# Nanobody binder for holo-[acyl-carrier-protein] synthase (Eggerthellaceae)

Target, holo-[acyl-carrier-protein] synthase: MIIGIGTDILEHEQLAALDGKWDDAFFRRTFTPAEHAEALASTNPLHYFAGRFCVKESVIKAFNGWAETAQMKDIETLSDPTGEPRVYMRGALEGVLPDDTHVHVSISHDKHFSVAFVVGERP

Starting nanobody: QVQLVESGGGLVQPGGSLRLSCAASRSILNFSVIGWYRQAPGKERESVASHFRGRYIYYADSVKGRFTISRDNAKNTVYLQMNSLKPEDTAVYYCTTYDRVLRERSWGQGTQVTVSS

Backbone model:
């Protein structure tokens, strides 16, 4: 049973408007230390940050009734050993979704945009 | 190209207030990013405040609780209200915008703010 769906698209240039400092207020409040570390190790930090931002927005849209108090840092997306993105609910979001909820995420990029899709399902 | 003109800077005593204005030469409805940056002598430019995607507002830690970004769509103007000013706030303040339809970044020429006894 699908309990939520969310998507978001972001033009990379919007993040470039804050450019020059991956540790300014926007990035520090939006991304976890682990997301920062993965971004800086990636071949394109701007695309990485844009994709992870789209996941955070997509999660908020998908689970609006459960995620009302969420901060952007409470939604963490990290690559697993195979390189696939995995979403973790942190901080105020820990335990707020039903116990048997499975959260699926997909991220895509082109030159100018990143997009993410999030689907929440239960058996 | 959109033209951005900052105004409202000046000399103010510590604890005082200023309101900076950034007047745009066209509608600001398509601005997906609006930001204020500052640069003090001998320092790198830093982000002060931003309004992201019409929804998210971020402030530098050094100004949070004292500064407020806002906009007036009818006047095509963006504001930075600066309260409880400190000598450390002395800088040239710039507004910047990103127009999502034209895919165009713009910067103002800056306005000087000086906080001194």
């Amino acid at each position: 049973m699908i309990i939520g769906i969310g998507t978001d698209i972001l033009e990379h240039e919007q993040l470039a408007a804050l450019d020059g400092k991956w540790d300014d207020a926007f990035f520090r409040r939006t991304f976890t230390p682990a997301e920062h570390a993965e971004a800086l190790a990636s071949t394109n930090p701007l695309h990485y940050f844009a994709g992870r931002f789209c996941v955070k927005e997509s999660v908020i849209k998908a689970f609006n009734g459960w995620a009302e108090t969420a901060q952007m840092k409470d939604i963490e997306t990290l690559s697993d050993p195979t390189g696939e993105p995995r979403v973790y609910m942190r901080g105020a979001l820990e335990g707020v979704l039903p116990d048997d909820t499975h959260v699926h995420v997909s991220i895509s990029h082109d030159k100018h945009f990143s997009v993410a899709f999030v689907v929440g399902e239960r058996p | 190209q959109v033209q951005l003109v900052e105004s409202g800077g000046g000399l103010v005593q510590p604890g005082g207030s200023l309101r900076l204005s950034c007047a745009a030469s066209r509608s600001i409805l398509n601005f997906s990013v609006i930001g204020w940056y500052r640069q003090a002598p001998g320092k790198e430019r830093e982000s002060v405040a931003s309004h992201f995607r019409g929804r998210y507002i971020y402030y530098a830690d050094s100004v949070k609780g004292r500064f407020t970004i806002s906009r007036d769509n009818a006047k095509n103007t963006v504001y930075l209200q600066m309260n409880s000013l400190k000598p450390e706030d002395t800088a040239v303040y710039y507004c910047t915008t990103y127009d999502r339809v034209l895919r165009e970044r713009s910067w103002g020429q800056g306005t000087q703010v000086t906080v001194s006894s």

## The site

The target belongs to the enzyme family that attaches the phosphopantetheine arm to acyl carrier protein. The binder is a single-domain antibody (VHH), numbered here sequentially along its chain. All the structures and binding effects below are computed estimates, and only experiments could confirm them.

The site on the target mixes greasy and charged surface. Its nonpolar part includes L10, L15, A17, L18, F26 and F53. Around these lie acidic residues (D8, E11, E13 and E57) and basic ones (K21, R28 and R29).

In the starting model, CDR2 of the binder covered much of this surface. Binder F52 packed on target Q14, L15, L18 and F26, while binder R53 paired with D8 and R55 with E57. Y56 and Y58 added ring contacts and hydrogen bonds. In CDR3, Y98 packed on E11, E13 and Q14, R103 paired with E11, and R105 paired with E13. Framework residues E44 and D61 faced the basic side, pairing with K21 and with R28 and R29. V33 in CDR1 packed on Q14 and A17.

Each candidate below was compared with the best design so far, the baseline, which at first was the starting design.

## S50I

The S50I variant of this binder was predicted to bind the target more tightly than the baseline, so the replacement was carried forward. Position 50 is in CDR2. The original serine made only marginal contact with target L18, whereas I50 packed against it. A larger, nonpolar side chain probably suits a leucine neighbour better than a small polar one. The model also showed a new hydrogen bond between binder S47 and target D24.

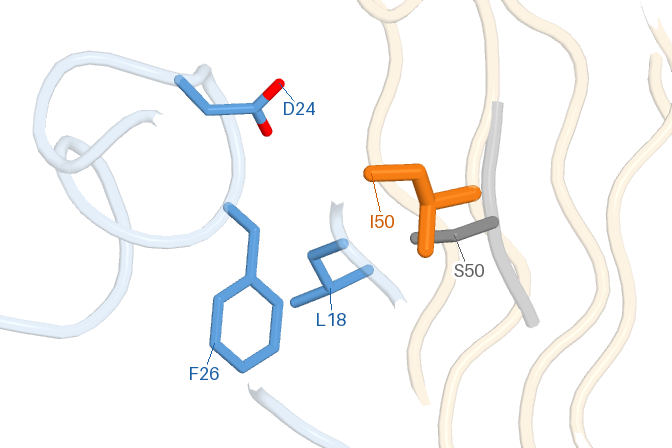
Close-up of S50I, with the old side chain in gray, the new one in orange and target residues L18, D24 and F26 in blue. In every panel, a dashed line is a polar contact in that particular model; the discussion ignores those that don't recur across predictions.

## R53E

R53E was predicted to weaken binding severely, and the baseline stayed as it was. In CDR2, R53 formed a salt bridge with target D8, hydrogen-bonded to the backbone of I9 and packed on L10 and F53. The variant gave no reliable model of the complex, so its own contacts cannot be described. The likely problem is charge: glutamate puts a negative group where arginine had been paired with an acid.

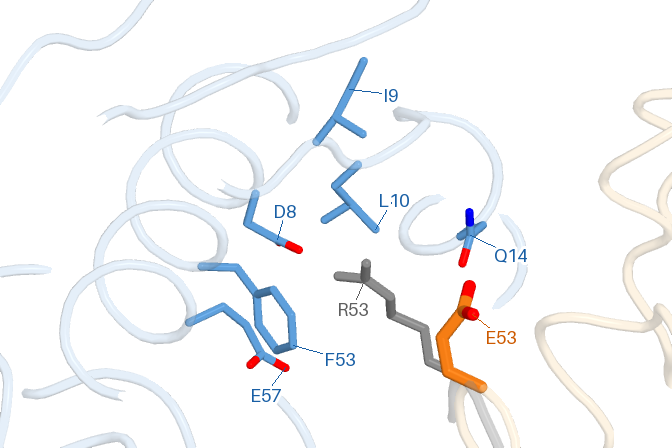
R53E laid onto the earlier design's pose, with target residues D8, I9, L10, Q14, F53 and E57.

## Y98Q

Relative to the baseline, Y98Q seemed to strongly disfavor complex formation in the predictions, and it was dropped. Y98 is in CDR3, where its side chain hydrogen-bonded to target E11 and packed on E11, E13, Q14 and A17. Glutamine can still form hydrogen bonds but has no aromatic ring, which may be what this patch misses. No dependable placement of Q98 was obtained to test that idea.

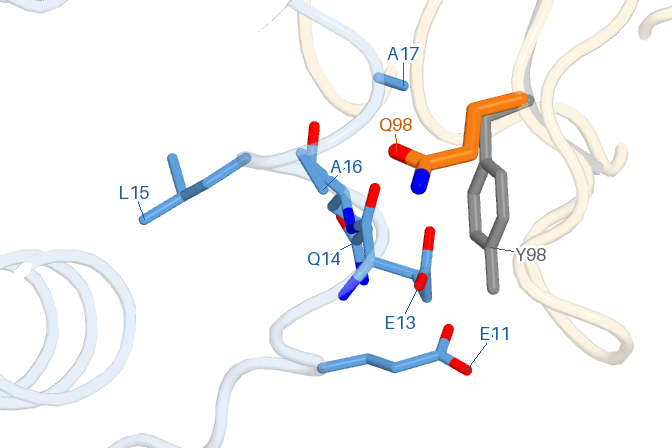
Y98Q laid onto the earlier design's pose, with target residues E11, E13, Q14, L15, A16 and A17.

## R53N

With R53N included, the binder was expected to fall far short of the baseline, which was kept. This replacement returned to the CDR2 arginine that paired with target D8, bonded to the backbone of I9 and packed on L10 and F53. Asparagine is polar but shorter and uncharged, so it cannot supply the salt bridge. Unlike glutamate, it brings no negative charge, which suggests that losing the positive charge is costly in itself. Again, the model of the variant was too uncertain to read contacts from.

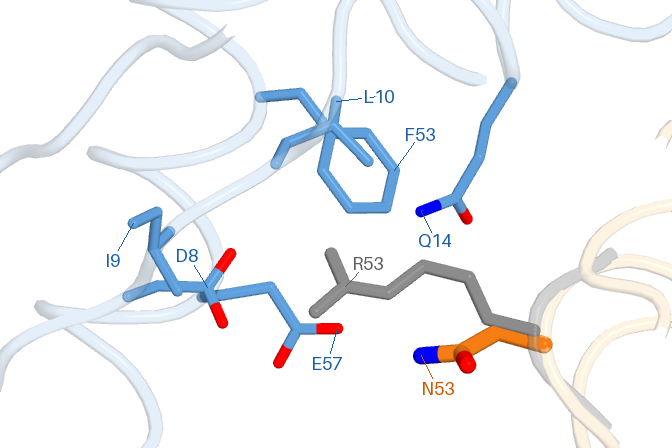
R53N laid onto the earlier design's pose, with target residues D8, I9, L10, Q14, F53 and E57.

## Y98G + R103L

As far as binding the target goes, Y98G and R103L together were predicted to be highly detrimental, and neither was kept. Both positions are in CDR3. Y98 held its contacts with target E11, E13, Q14 and A17, while R103 formed a salt bridge with E11, hydrogen-bonded to H112 and packed on both. Glycine has no side chain to replace the ring, and leucine has no charge to pair with E11. Either loss could matter, but this candidate cannot separate them, and its pose was not trustworthy.

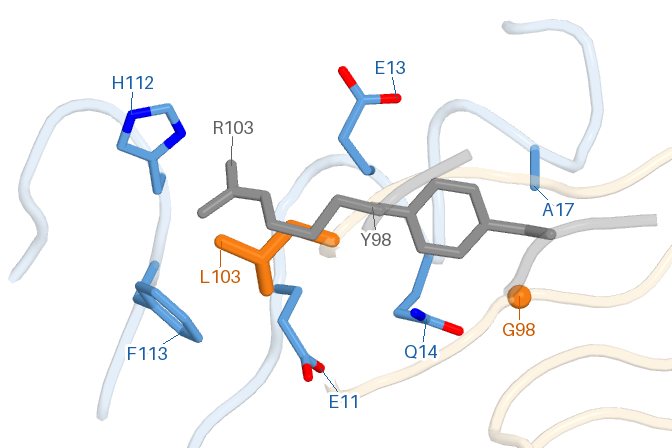
Close-up of Y98G and R103L, with target residues E11, E13, Q14, A17, H112 and F113.

## Y98R

The Y98R variant was predicted to bind the target much less tightly than the baseline, which therefore did not change. The tyrosine it replaced packed on target E11, E13, Q14 and A17 and hydrogen-bonded to E11. With two acids nearby, a positive charge might look attractive here. The prediction did not bear that out, perhaps because arginine lacks the aromatic ring. No well-defined interface emerged for R98, so the reason stays tentative.

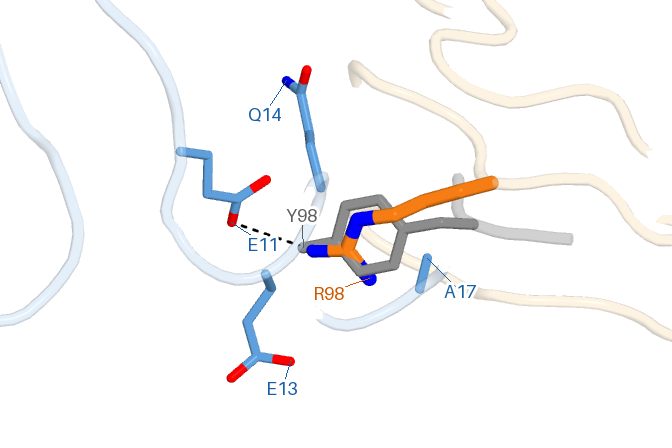
Close-up of Y98R, with target residues E11, E13, Q14 and A17.

## Y98I

Y98I was predicted to weaken binding by a wide margin, and tyrosine was retained. Isoleucine is nonpolar and could in principle pack, but it cannot form the side-chain hydrogen bond that Y98 made with target E11. It also lacks the ring that lay against E11, E13, Q14 and A17. The variant's position on the target was left unresolved, so which loss weighed more is unknown.

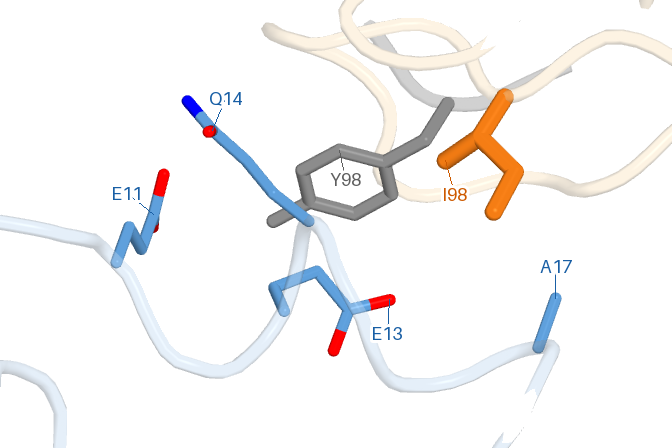
Close-up of Y98I, with target residues E11, E13, Q14 and A17.

## Y98E

Relative to the baseline, Y98E seemed to strongly disfavor complex formation in the predictions, and the baseline stood. The CDR3 tyrosine had sat against target E11 and E13, both acidic, as well as Q14 and A17. Glutamate gives up the ring and probably adds repulsion from those two acids. As the model found no convincing pose, that repulsion is inferred from charge alone and was not seen in a structure.

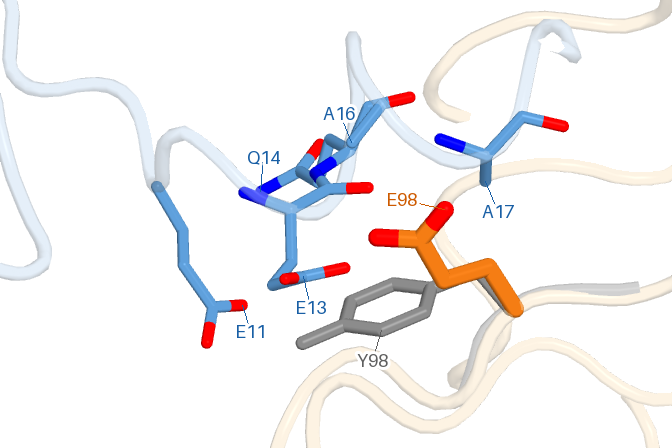
Y98E laid onto the earlier design's pose, with target residues E11, E13, Q14, A16 and A17.

## F52Y

With F52Y included, the binder was expected to do far worse than the baseline, so phenylalanine stayed. In CDR2, F52 packed on target Q14, L15, F26 and F53, a mostly nonpolar set. Tyrosine keeps the ring and adds one hydroxyl, which may be poorly accommodated among greasy neighbours. The complex could not be modelled with confidence, so the contacts do not show where the hydroxyl would go.

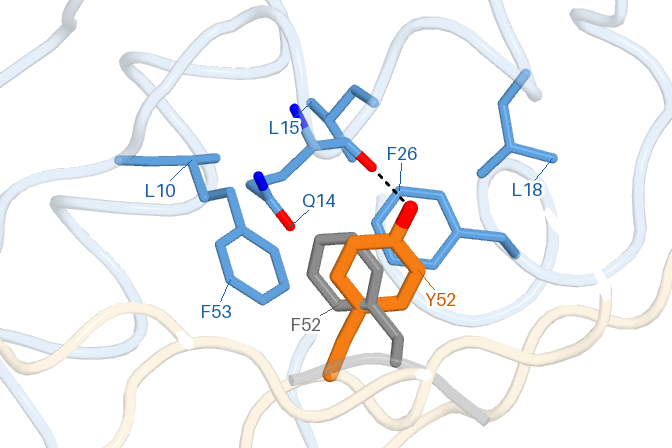
Close-up of F52Y, with target residues L10, Q14, L15, L18, F26 and F53.

## Y56P + R105K

As far as binding the target goes, Y56P and R105K together were predicted to be strongly detrimental, and both were discarded. Y56, in CDR2, packed on target F53, E57 and M72 and hydrogen-bonded to E57. R105, in CDR3, bonded to the backbone of A16, packed on A17 and formed a salt bridge with D19. Lysine keeps the positive charge, whereas proline loses both the ring and the hydroxyl, so Y56P looks the more disruptive change. That is only an inference, since the two were not tried apart and no clear pose resulted.

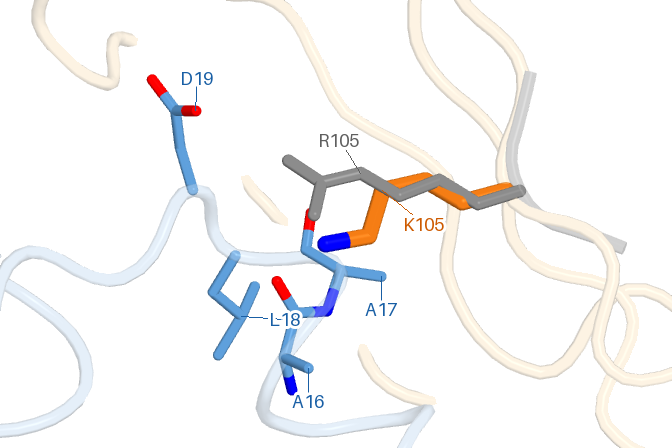
R105K, from the paired candidate, laid onto the earlier design's pose, with target residues A16, A17, L18 and D19.

## R55F

The R55F variant was predicted to bind the target far less tightly than the baseline, and it was not adopted. R55, in CDR2, made a salt bridge with target E57. F55 had no lasting contact with the target, as expected when an uncharged ring replaces the partner of an acid. Other contacts shifted too: Y37 lost its hydrogen bond to the backbone of L18 and its packing on D19, and Y98 no longer packed on A17. R105 gained a bond to the backbone of E13, which evidently did not compensate in the prediction.

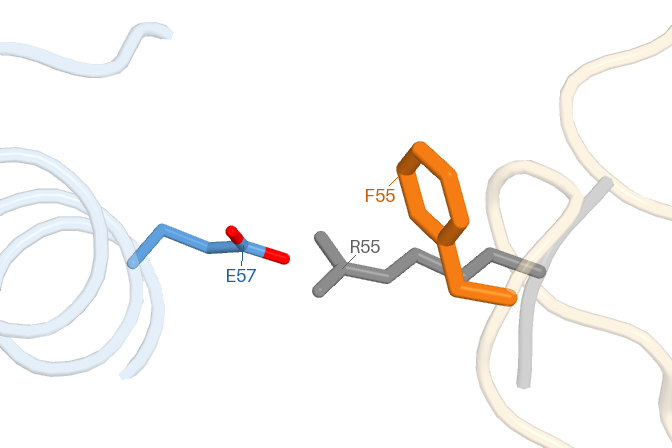
Close-up of R55F, with target residue E57.

## S32A + R105Q

S32A and R105Q together were predicted to improve binding, and both were carried forward. In CDR1, S32 had hydrogen-bonded to target Q14 and packed on it; A32 kept only the packing. In CDR3, R105 had bonded to the backbone of A16, packed on A17 and paired with D19. Q105 instead bonded to the backbone of A17 and still packed there. On paper the pair lost polar contacts, so the contacts do not explain the gain, nor can it be assigned to either replacement.

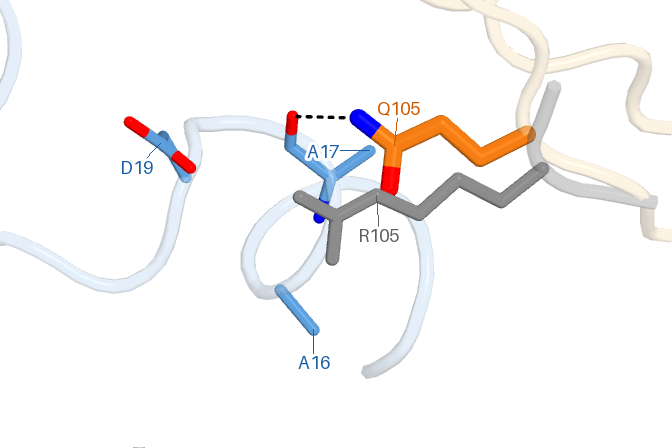
Close-up of R105Q, from the paired candidate, with target residues A16, A17 and D19.

## V33K

Relative to the baseline, V33K seemed to strongly disfavor complex formation in the predictions, and valine was kept. V33, in CDR1, packed on target Q14. K33 hydrogen-bonded to the backbone of Q14 instead, and binder W107 gained packing on A17, but A32 stopped packing on Q14. A long charged side chain may fit poorly where a compact nonpolar one had been. The listed contacts alone do not account for so large a drop.

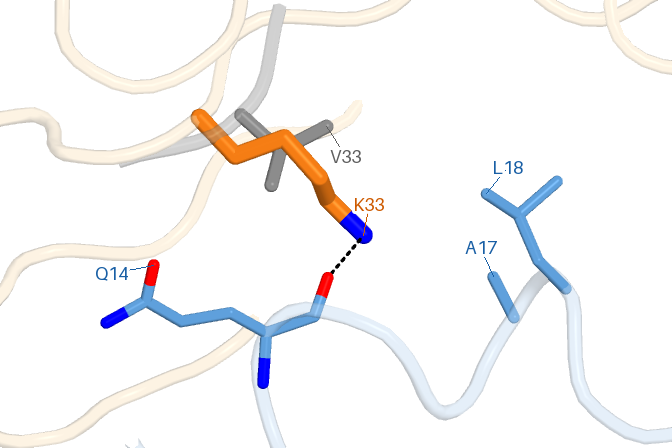
Close-up of V33K, with target residues Q14, A17 and L18.

## R100Q

With R100Q included, the binder was expected to outperform the baseline, and the replacement was carried forward. R100, in CDR3, had only slight contact with target E11 and Q14, and Q100 touched Q14 just as lightly. The change removes a positive charge without costing any substantial contact. Nothing in the interface explains why the prediction improved.

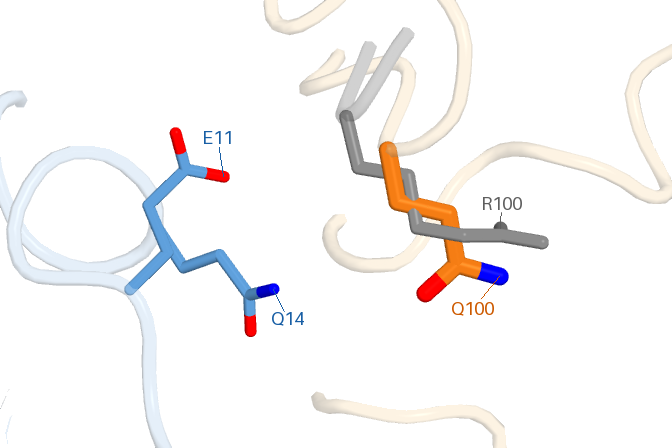
Close-up of R100Q, with target residues E11 and Q14.

## V33E + R103K

As far as binding the target goes, V33E and R103K together were predicted to be highly detrimental, and the baseline was left alone. E33 made only faint contact with target Q14, where V33 had packed. K103 kept the salt bridge with E11 and the packing on it, but lost R103's packing on F113. Elsewhere, F52 exchanged packing on L10 for packing on Q14, A32 gained a backbone hydrogen bond to Q14, and R53 gained a salt bridge with E57. The loss of valine's packing may have contributed, but the two effects cannot be separated here.

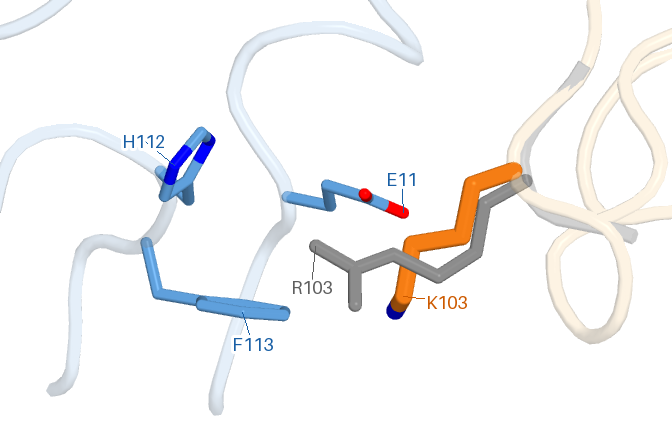
Close-up of R103K, from the paired candidate, with target residues E11, H112 and F113.

## A32T

The A32T variant was predicted to bind the target less tightly than the baseline, though the drop was smaller than most of those above. Alanine was kept. A32, in CDR1, packed on target Q14, while the bulkier, more polar threonine scarcely reached it. Y58 also lost packing on A25, and K64 on R29. New packing by Y37 on D19, F52 on Q14 and Y98 on A17 did not make up the difference in the prediction. Threonine's extra size or polarity may be unwelcome here.

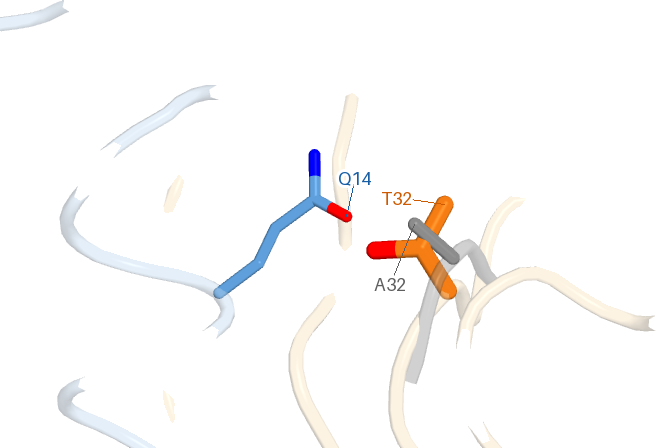
Close-up of A32T, with target residue Q14.

## F52I + Q105R

F52I and Q105R together were predicted to weaken binding greatly, and neither was kept. F52 had packed on target L10, L15, F26 and F53, but I52 packed only on F26. R105 gained hydrogen bonds to the backbone of E13 and Q14, where Q105 had made only light contact. Around target R29, Y59 lost its backbone hydrogen bond, D61 its salt bridge and K64 its packing. The smaller, non-aromatic side chain at 52 is a plausible cause, though Q105R was changed at the same time.

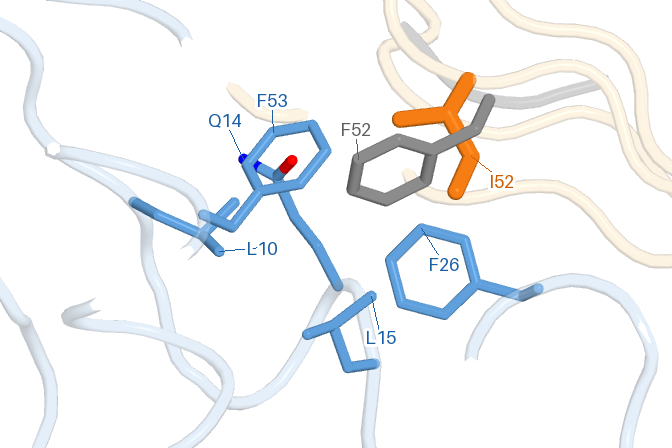
Close-up of F52I, from the paired candidate, with target residues L10, Q14, L15, F26 and F53.

## The final design

The overall best was the baseline left after R100Q, which carries S32A, S50I, R100Q and R105Q. It was predicted to bind far more tightly than the starting design, with a confidently modelled interface.

Final nanobody: QVQLVESGGGLVQPGGSLRLSCAASRSILNFAVIGWYRQAPGKERESVAIHFRGRYIYYADSVKGRFTISRDNAKNTVYLQMNSLKPEDTAVYYCTTYDQVLREQSWGQGTQVTVSS

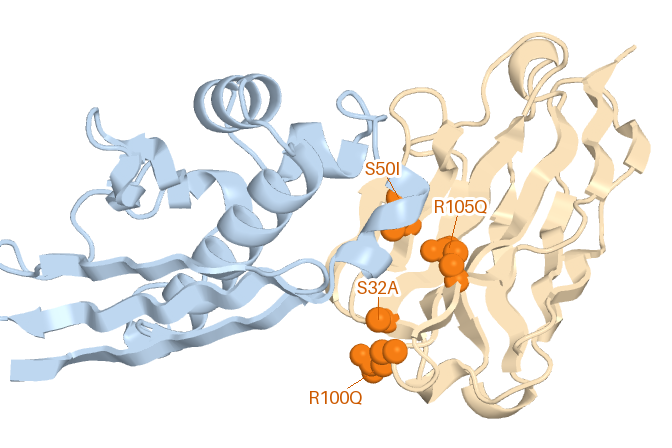
The whole final complex, with the target in pale blue, the binder in pale orange and the side chains that differ from the start as orange spheres.

## What this target wants from a binder

The predictions favor a binder that matches the target's greasy centre with nonpolar side chains and its charged surroundings with opposite charges.

At position 53, they favor arginine, which pairs with target D8 and packs on L10 and F53; neither an acidic nor a neutral polar replacement served. At 55, they favor arginine opposite E57 over phenylalanine. At 103, arginine pairs with E11 and packs on F113, but its replacements were tried only alongside others, so its own weight is unsettled.

Position 98 calls for tyrosine. Glutamine, arginine, isoleucine and glutamate each failed there alone, and glycine failed in a pair. The ring and hydroxyl together seem to matter against E11, E13 and Q14.

At 52, phenylalanine is favored among L10, L15, F26 and F53. Adding a hydroxyl was predicted to be harmful, and isoleucine fared badly alongside Q105R. At 50, isoleucine is preferred to serine beside L18. Near Q14, small nonpolar side chains look best: valine rather than lysine at 33, and alanine rather than threonine at 32.

Y56 and Y58 also make ring contacts and hydrogen bonds, while E44 and D61 pair with the basic residues K21, R28 and R29. These are sensible to keep on the strength of their contacts, but Y56 was tested only in a pair and the other three not at all.

Positions 100 and 105 appear more open to change. Glutamine was favored at 100 without a clear structural reason, and at 105 it was accepted together with S32A. The main things to avoid are removing arginine from 53 or 55, losing the tyrosine at 98, and placing polar or charged groups in the nonpolar contacts of 33 and 52.